The target was an ABM domain-containing protein from Alphaproteobacteria.

Target sequence: MILIEGTVRIPPANLEKARGVMEQMIRASRAEAGCIDYAYSVDVLDPGLIRVNERWESREALAAHFKTAHMATWRSFFPELGITDRSLRLYEADPEPI

Starting antibody Fv, numbered sequentially along each chain: VH: EVQLQESGPSLVKPSQTLSLTCSVTGDSVTDDLWNWIRKFPGNKLEYMGYIDYDGQTNYNPSLKSRISITRDTSKNQYYLQLNSVTTEDTATYYCARGNIVYSLDYWGQGTTLTVSS VL: DVLMTQTPLSLPVSLGDQASISCRSSQSRSKRNSFNRYEWYLQKPGQSPKLLIYKVSNRFSGVPDRFSGSGSGTDFTLKISRVEAEDLGVYYCFQESLEQFTFGAGTKLELK

Structure prediction before any mutation:
């Protein structure tokens, strides 16, 4: 299983205008083959910090995700939305329940 | 088909800056990972660094003070700059593509660069 | 600081021999990382390096089945079941760990 975790920054004033684009990206990504989970969350202590969490069955599924039209559309909004400071990590691991 | 082609000078003087270009066809430098590798006399390979689809870079720590990798998305090119070169930087320089599945699946033909007075 | 120890550095063979090349990584595998980016490359004379094996044991497209990769932890092996003339050149192991990329020193596969 592939886990992607990390953060991006957005000016808090732009969160409302980003809502529709983020929703479209999340829904399209969750419909992809090999997507286990896909989520963006706003940090409760830092409203300009979006936490990214993704789970994929394989590196091949993740590679296909990077080539999708909805990924290209999402990236095209980054200048307008002021999205910066992408900091993501990839982990290969099997989850254990706590 | 993805193709990469290195270009630049074949000779650079010590203390100068080495600058190389990689021209890419069949893929976009805004997708995937775009790498620089060099091969020294004696067949040792050294991984130098990459620029990713977001324009973020990752450098070999041994080169971090001297290396810069940049791109021009309108020309579909990416670049290597290495400052303060010495004769020990004499090598064949390769550009190469990678992605999340394959680290270096397409390579340029290489360009030999000599650092000499 | 990741080191890749590749052995042997030179491997003289006759055509038809089995060949075996070993690579050891100095970095302990993280409990979260398994079988990430252990790859093998071949550079034939006058050519650029080419990917042979990715993800420890998977053959890249067009690579003959006489090539096989194996290993776990820090120890990895490339085997050639029957060496052909087109297999001659320098073999490199390659690792990505914690966003550091490292080649082995190379093994020159050459005729006796």
């Amino acid at each position: 299983m592939i886990l992607i975790e990390g953060t991006v920054r957005i000016p808090p004033a732009n969160l409302e205008k980003a809502r529709g684009v983020m929703e479209q990206m999340i829904r399209a990504s969750r419909a992809e083959a090999g997507c286990i989970d896909y989520a963006y969350s706003v940090d409760v202590l830092d409203p300009g910090l979006i936490r990214v969490n993704e789970r994929w069955e394989s590196r091949e599924a993740l590679a296909a995700h990077f080539k999708t039209a909805h990924m290209a559309t999402w990236r095209s909004f980054f200048p307008e939305l002021g999205i910066t400071d992408r900091s993501l990590r990839l982990y290969e691991a099997d989850p254990e329940p706590i | 088909e993805v193709q990469l082609q290195e270009s630049g000078p074949s000779l650079v003087k010590p203390s100068q800056t080495l600058s190389l270009t990689c021209s890419v066809t069949g893929d976009s430098v805004t997708d995937d990972l775009w790498n620089w590798i060099r091969k020294f006399p004696g067949n040792k390979l050294e991984y130098m660094g990459y620029i990713d689809y977001d324009g973020q870079t990752n450098y070999n720590p041994s080169l971090k003070s001297r290396i810069s990798i940049t791109r021009d998305t309108s020309k579909n090119q990416y670049y290597l700059q290495l400052n303060s070169v010495t004769t020990e930087d004499t090598a064949t320089y390769y550009c190469a593509r990678g992605n999340i599945v394959y680290s270096l699946d397409y390579w340029g033909q290489g360009t030999t660069l000599t650092v000499s007075s | 600081d990741v080191l890749m120890t590749q052995t042997p550095l030179s491997l003289p063979v006759s055509l038809g021999d089995q060949a075996s090349i070993s690579c050891r990584s100095s970095q302990s595998r993280s409990k979260r990382n398994s079988f990430n980016r252990y790859e093998w490359y071949l550079q034939k004379p006058g050519q650029s390096p080419k990917l042979l094996i990715y993800k420890v044991s998977n053959r890249f497209s067009g690579v003959p089945d006489r090539f096989s990769g194996s290993g776990s932890g820090t120890d990895f092996t490339l085997k050639i079941s029957r060496v052909e003339a087109e297999d001659l050149g320098v073999y490199y192991c390659f690792q990505e760990s914690l966003e550091q990329f490292t080649f082995g020193a190379g093994t020159k596969l050459e005729l006796k």

All structures and effects on binding described here were computed, not measured.

The first variant was heavy Asp52→Ile/Ile100→Tyr. Asp52 had no lasting target contact, while Ile100, in CDR-H3, lay against target Arg59, Leu62, Ala63 and Leu90 and hydrogen-bonded to Arg59 through its backbone. The modelled interaction became much weaker, and the starting design remained the parent. No reliable pose emerged, but tyrosine may have been too large for that patch.

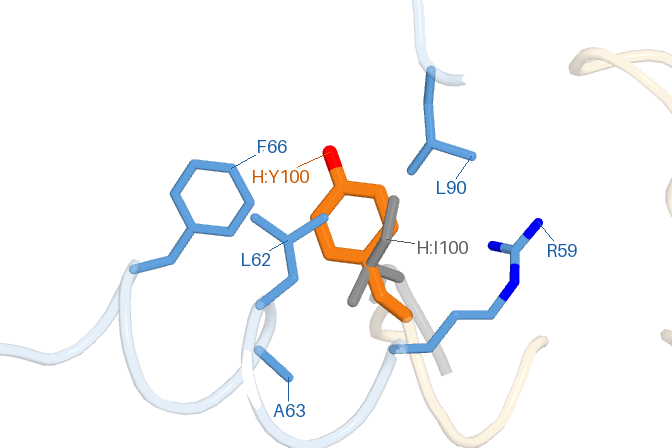
Heavy Ile100→Tyr near target Arg59, Leu62, Ala63 and Leu90, with the old side chain gray, the new one orange and target residues blue. Only one of the repeated predictions is pictured each time, with dashes for its possible hydrogen bonds; the description keeps to bonds found in a majority of the models.

Heavy Ile100→Leu altered the same contact residue, together with light Arg32→Ile/Arg37→Gly in CDR-L1. Light Arg32 had no steady partner, and light Arg37 sat near the like charge of target Arg59. This variant was a far poorer predicted binder and was dropped. It could not be placed with confidence, so the cause could have been leucine's different branching or the changes to the light-chain loop.

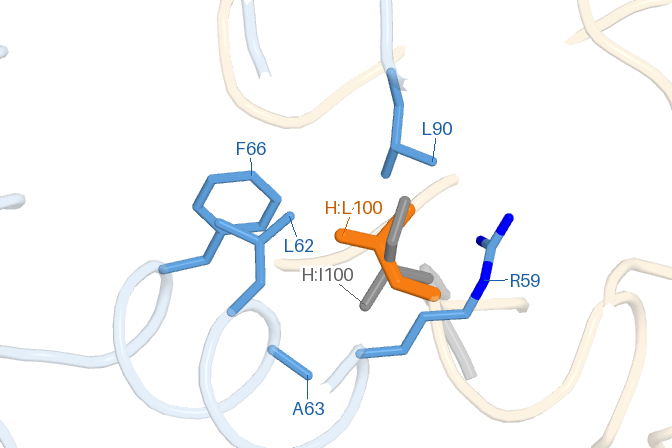
Heavy Ile100→Leu beside target Arg59, Leu62, Ala63 and Leu90.

Heavy Asp32→Gln/Tyr53→Glu replaced a CDR-H1 residue salt-bridged to target Lys67 and a CDR-H2 ring resting on target Arg75 and Arg86. By the model, binding became much less likely, and the parent stayed. No dependable complex was predicted. Neutral glutamine cannot form the salt bridge and glutamate lacks the ring's packing surface, so either loss could have mattered.

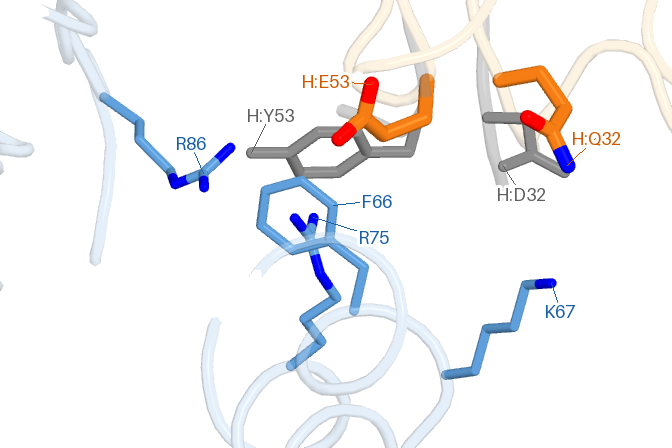
Heavy Asp32→Gln/Tyr53→Glu with target Phe66, Lys67, Arg75 and Arg86.

Light Phe35→Tyr added a hydroxyl to a CDR-L1 ring that had no consistent target contact. Predicted binding was about the same, and the mutation was not kept. The tyrosine did reach target Leu90, but that contact apparently added little.

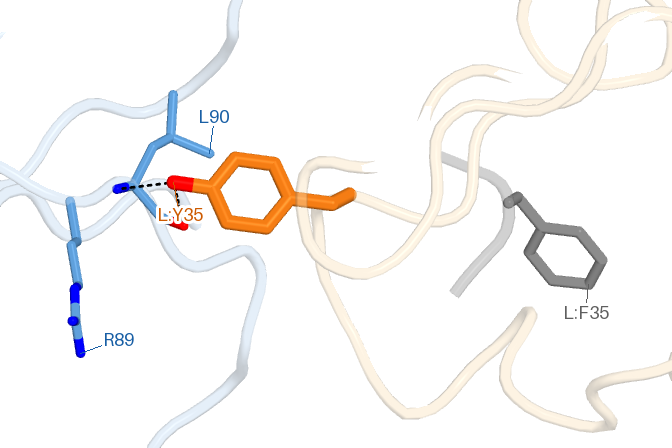
Light Phe35→Tyr near target Arg89 and Leu90, with the old binder laid onto the new pose.

Heavy Ile100→Val trimmed one carbon from the side chain facing target Arg59, Leu62, Ala63 and Leu90. This was predicted to strengthen binding, and the variant became the parent. Valine kept the backbone hydrogen bond to Arg59 and nestled against target Leu62, Ala63, Phe66 and Leu90. A smaller, still β-branched side chain probably fitted this largely nonpolar patch more comfortably.

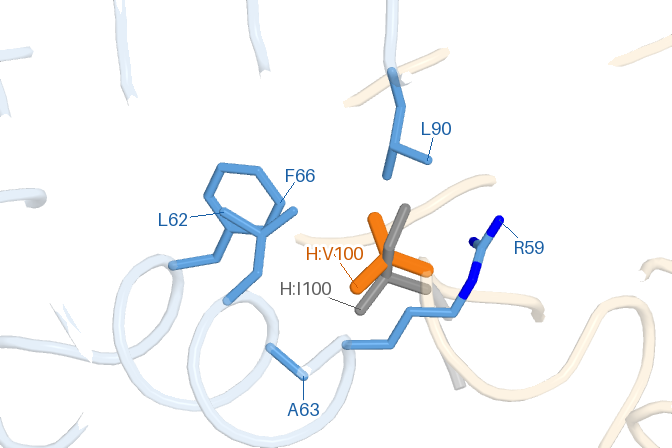
Heavy Ile100→Val among target Arg59, Leu62, Ala63, Phe66 and Leu90.

Heavy Tyr53→Asp/Gln56→Phe changed two CDR-H2 residues that leaned on target Arg86. Tyr53 also hydrogen-bonded to it and touched target Arg75, while Gln56 bonded to the Arg86 backbone. The variant was discarded as a much poorer predicted binder. It gave no trustworthy pose, though it again suggested that an acid could not replace the packing at heavy position 53, even beside arginines.

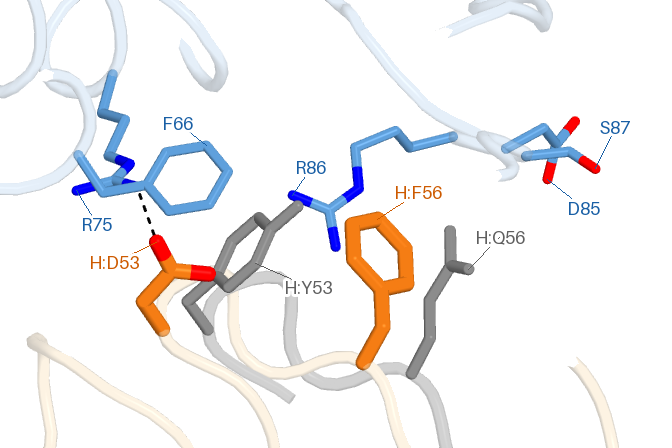
Heavy Tyr53→Asp/Gln56→Phe with target Phe66, Arg75 and Arg86.

Heavy Asp54→Trp was paired with light Phe35→Glu. Asp54, in CDR-H2, lay against target Arg86 in a salt bridge, and light Phe35 only grazed target Arg59, Leu90 and Glu92. The modelled interaction got stronger, and both mutations were carried forward. Trp54 gave up the salt bridge but covered target Phe78 as well as Arg86, while light Glu35 just brushed Glu92. The indole, which suits both aromatic and arginine neighbours, was the likelier contributor, although it was not tested alone.

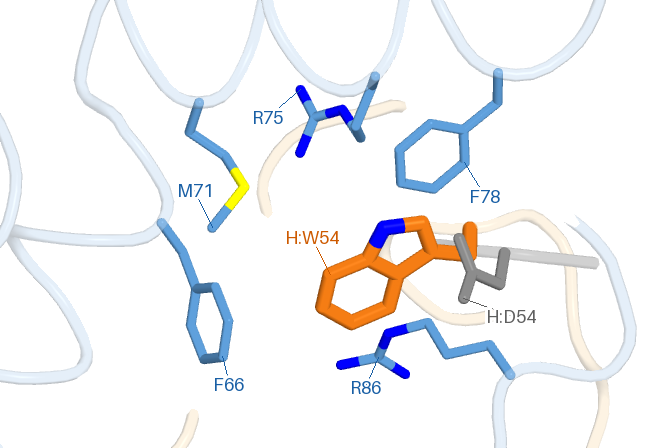
Heavy Asp54→Trp among target Phe66, Met71, Arg75, Phe78 and Arg86.

Heavy Trp54→Asp/Gln56→Gly took the indole away from target Phe78 and Arg86 and removed a glutamine that scarcely reached Arg86 in this parent. Predicted binding weakened, so the parent was retained. Asp54 regained its salt bridge, Gly56 made no stable contact, and heavy Asp31 settled against target Lys67. The ion pair seemed not to make up for the lost aromatic packing, though the glycine might also have contributed.

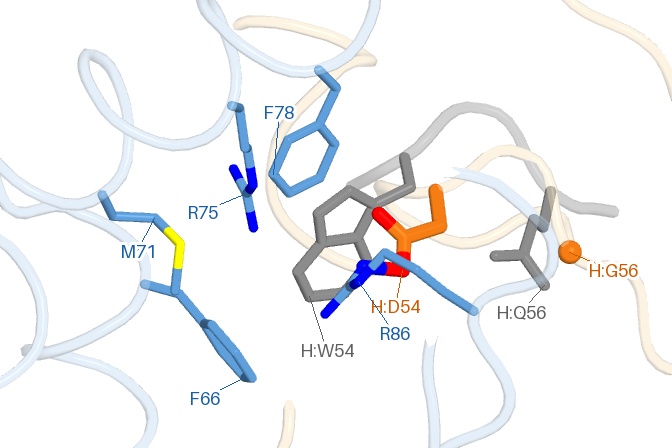
Heavy Trp54→Asp/Gln56→Gly beside target Met71, Arg75, Phe78 and Arg86.

In heavy Asp27→Ser/Asp32→Met/Val100→Tyr, both CDR-H1 aspartates had been salt-bridged to target Lys67, and the valine had contacted target Arg59, Leu62 and Ala63. The model made this variant far less likely to bind, and it was set aside. No convincing pose was found. Lost charge pairing and crowding at heavy position 100 were both plausible causes.

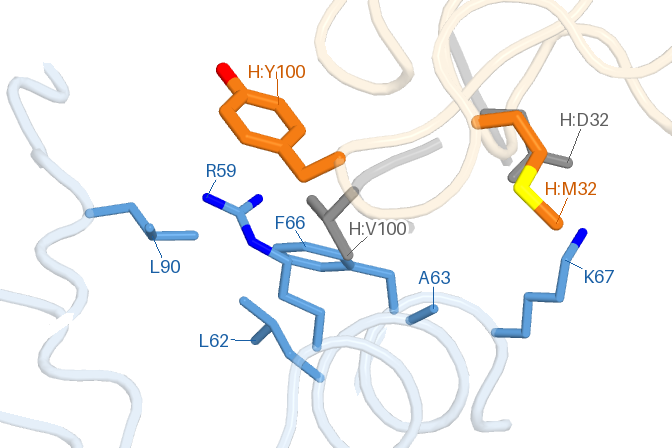
Heavy Asp32→Met/Val100→Tyr near target Leu62, Ala63 and Lys67, with the variant laid onto the parent's pose.

Heavy Asp27→Tyr/Val100→Ile replaced one salt-bridge partner of target Lys67 and enlarged the residue on target Leu62 and Ala63. The result was a poorer predicted binder, which was not kept. Tyr27 offered Lys67 a hydrogen bond in place of the ion pair, and heavy Arg97 no longer sat near that lysine. Ile100 kept its backbone bond and touched target Arg59, Leu62, Ala63 and Phe66. The outcome agreed with the earlier preference for valine, but the lost charge could have shared the blame.

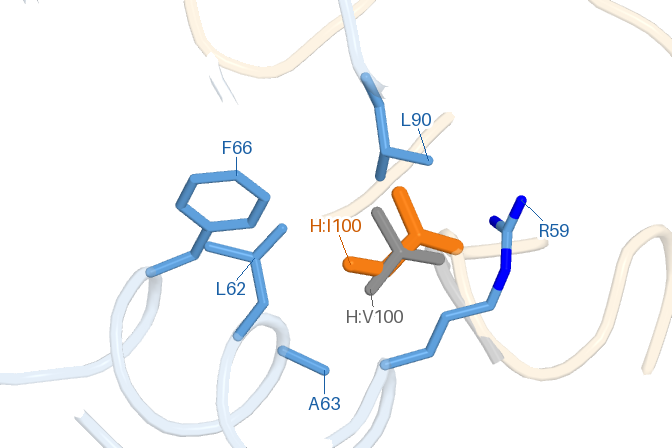
Heavy Val100→Ile with target Arg59, Leu62, Ala63 and Phe66.

Heavy Asp31→Ser/Tyr53→Met exchanged a CDR-H1 aspartate, by then paired with target Arg75, and a ring that had come to rest on target Phe66. Binding was predicted to strengthen, making this the new parent. Ser31 lay against target Lys67 and hydrogen-bonded to it, and Met53 spanned Phe66 and Arg75. Heavy Trp54 also reached target Met71, while light Lys55 approached the like-charged target Arg59. A closer fit along the target's helices may have explained the gain, but neither mutation was isolated.

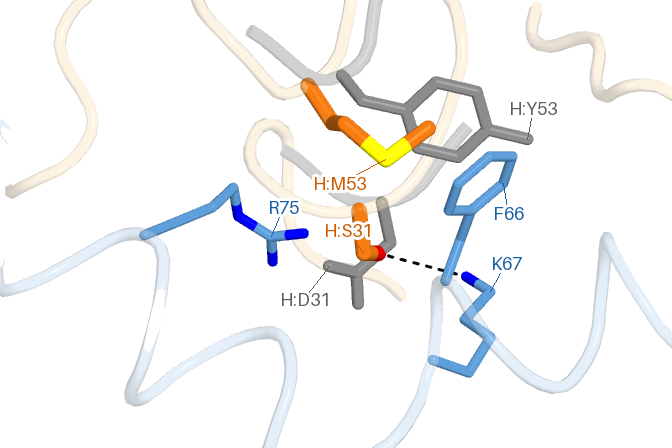
Heavy Asp31→Ser/Tyr53→Met beside target Phe66, Lys67 and Arg75.

Heavy Thr30→Val/Met53→Tyr involved a CDR-H1 threonine whose backbone bonded to target Arg75, and the methionine on target Phe66 and Arg75. The modelled interaction was essentially unchanged, and the parent stayed. Val30 kept the backbone bond and added packing against Arg75, Tyr53 touched only Phe66, and heavy Ser31 stopped packing against target Lys67. These gains and losses may have cancelled.

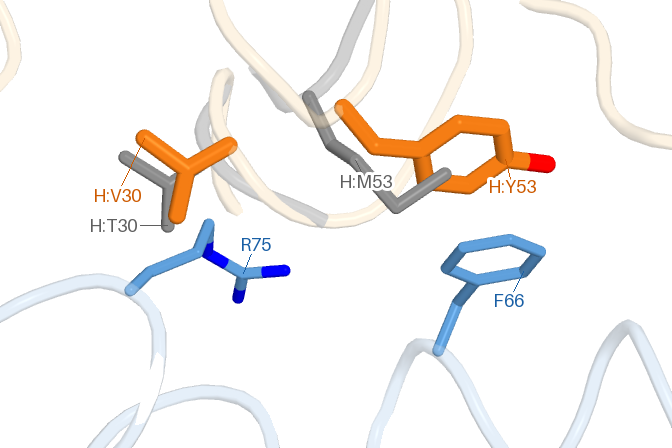
Heavy Thr30→Val/Met53→Tyr with target Phe66 and Arg75.

Heavy Asp27→Trp/Gln56→Tyr came with light Glu35→Tyr. Asp27 had paired with target Lys67, Gln56 had rested on target Arg86 and bonded to its backbone, and light Glu35 had no regular partner. Predicted binding fell sharply, and none of the mutations was retained. Without a credible pose the cause stayed uncertain, but the lost salt bridge or the bulky rings at polar contacts could have been responsible.

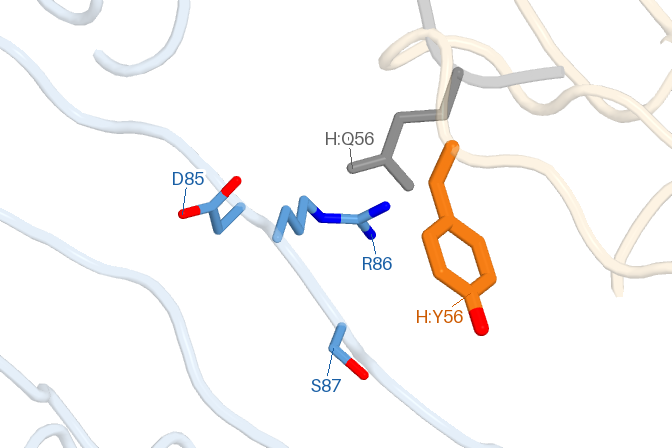
Heavy Gln56→Tyr near target Asp85, Arg86 and Ser87.

Heavy Asp32→Ile/Asp52→Pro was combined with light Arg32→Leu. Heavy Asp32 had formed a salt bridge with target Lys67, Asp52 had only skimmed target Arg86, and light Arg32 had made no lasting contact. This variant was much less likely to bind, by the model, and was dropped. Its placement was unreliable. Losing the Lys67 partner was again a possible cause, and proline may also have distorted CDR-H2.

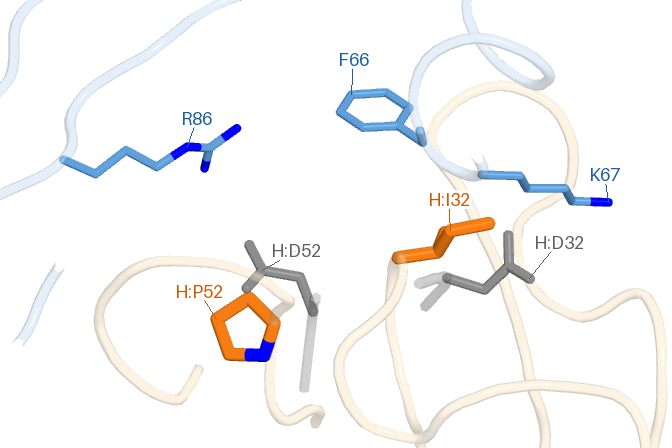
Heavy Asp32→Ile/Asp52→Pro with target Phe66, Lys67 and Arg86.

Heavy Trp34→Phe/Met53→Tyr/Val101→Ile changed one residue in each heavy-chain CDR. Trp34 had no steady target contact, Met53 lay on target Phe66 and Arg75, and Val101 on target Arg59 and Glu60. The variant was a better predicted binder and became the parent. Phe34 still had no steady contact, Tyr53 touched Phe66, Ile101 kept valine's partners, and heavy Thr30 gained a hydrogen bond to Arg75. The contacts did not clearly explain the gain; isoleucine may have covered its partners more fully, or Phe34 may have let the loops settle differently.

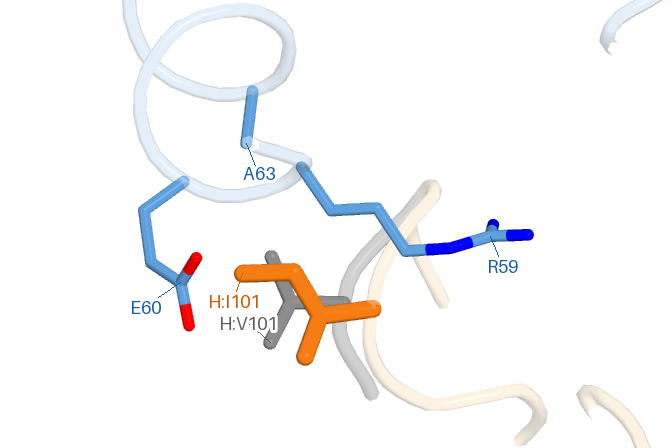
Heavy Val101→Ile beside target Arg59, Glu60 and Ala63.

Heavy Gln56→Gly removed the side chain that lay along target Arg86 and hydrogen-bonded to its backbone. Predicted binding held about level, and the parent kept its glutamine. Glycine made no persistent contact, so the glutamine's interactions appeared dispensable. Although the parent differed, this pointed to the loss of tryptophan as the main cost in heavy Trp54→Asp/Gln56→Gly.

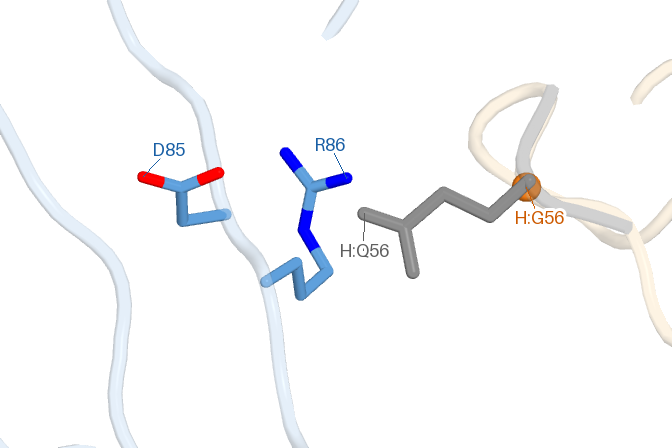
Heavy Gln56→Gly near target Asp85 and Arg86.

The best design overall carried heavy Asp31→Ser/Trp34→Phe/Asp54→Trp/Ile100→Val/Val101→Ile and light Phe35→Glu. It was a far better predicted binder than the start, with a confidently modelled interface.

Final sequence: VH: EVQLQESGPSLVKPSQTLSLTCSVTGDSVTSDLFNWIRKFPGNKLEYMGYIDYWGQTNYNPSLKSRISITRDTSKNQYYLQLNSVTTEDTATYYCARGNVIYSLDYWGQGTTLTVSS VL: DVLMTQTPLSLPVSLGDQASISCRSSQSRSKRNSENRYEWYLQKPGQSPKLLIYKVSNRFSGVPDRFSGSGSGTDFTLKISRVEAEDLGVYYCFQESLEQFTFGAGTKLELK

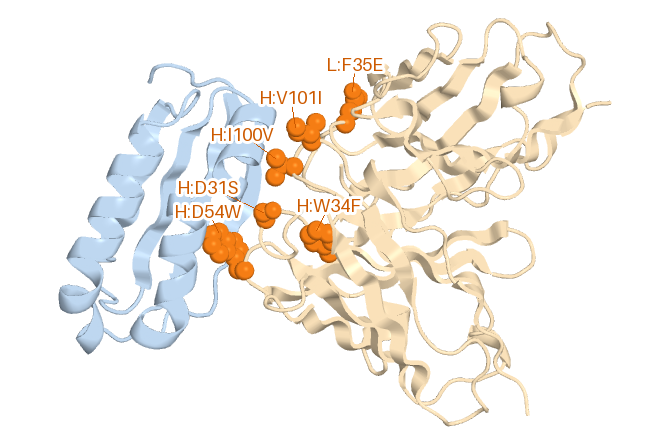
The whole final complex, with the target pale blue, the binder pale orange and side chains that differ from the start as orange spheres.

The predictions favored an interface carried mainly by the heavy chain. The patch formed by target Arg59, Leu62, Ala63 and Leu90 suited a small, β-branched residue at heavy position 100, where valine outperformed isoleucine. Beside it, an aliphatic residue at heavy position 101 covered target Arg59 and Glu60. Heavy position 54 appeared to suit a large aromatic more than an acid, with tryptophan finally lying among target Phe66, Met71, Arg75, Phe78 and Arg86. Heavy position 53 accepted tyrosine or methionine against target Phe66.

Around target Lys67, the favored arrangement was polar, with salt bridges from heavy Asp27 and Asp32 and a hydrogen bond from heavy Ser31. Light Glu99 and Lys55 added salt bridges to target Arg89 and Glu92, respectively, but were never varied. Heavy position 56 tolerated glycine.

The predictions argued against removing the acids at heavy positions 27 and 32, and against placing tyrosine or leucine at heavy 100, an acid at heavy 53, an aromatic at heavy 56, or isoleucine or proline at heavy 52. Each of these warnings came from variants with several mutations, so they were less certain than the predicted preference for valine at heavy position 100.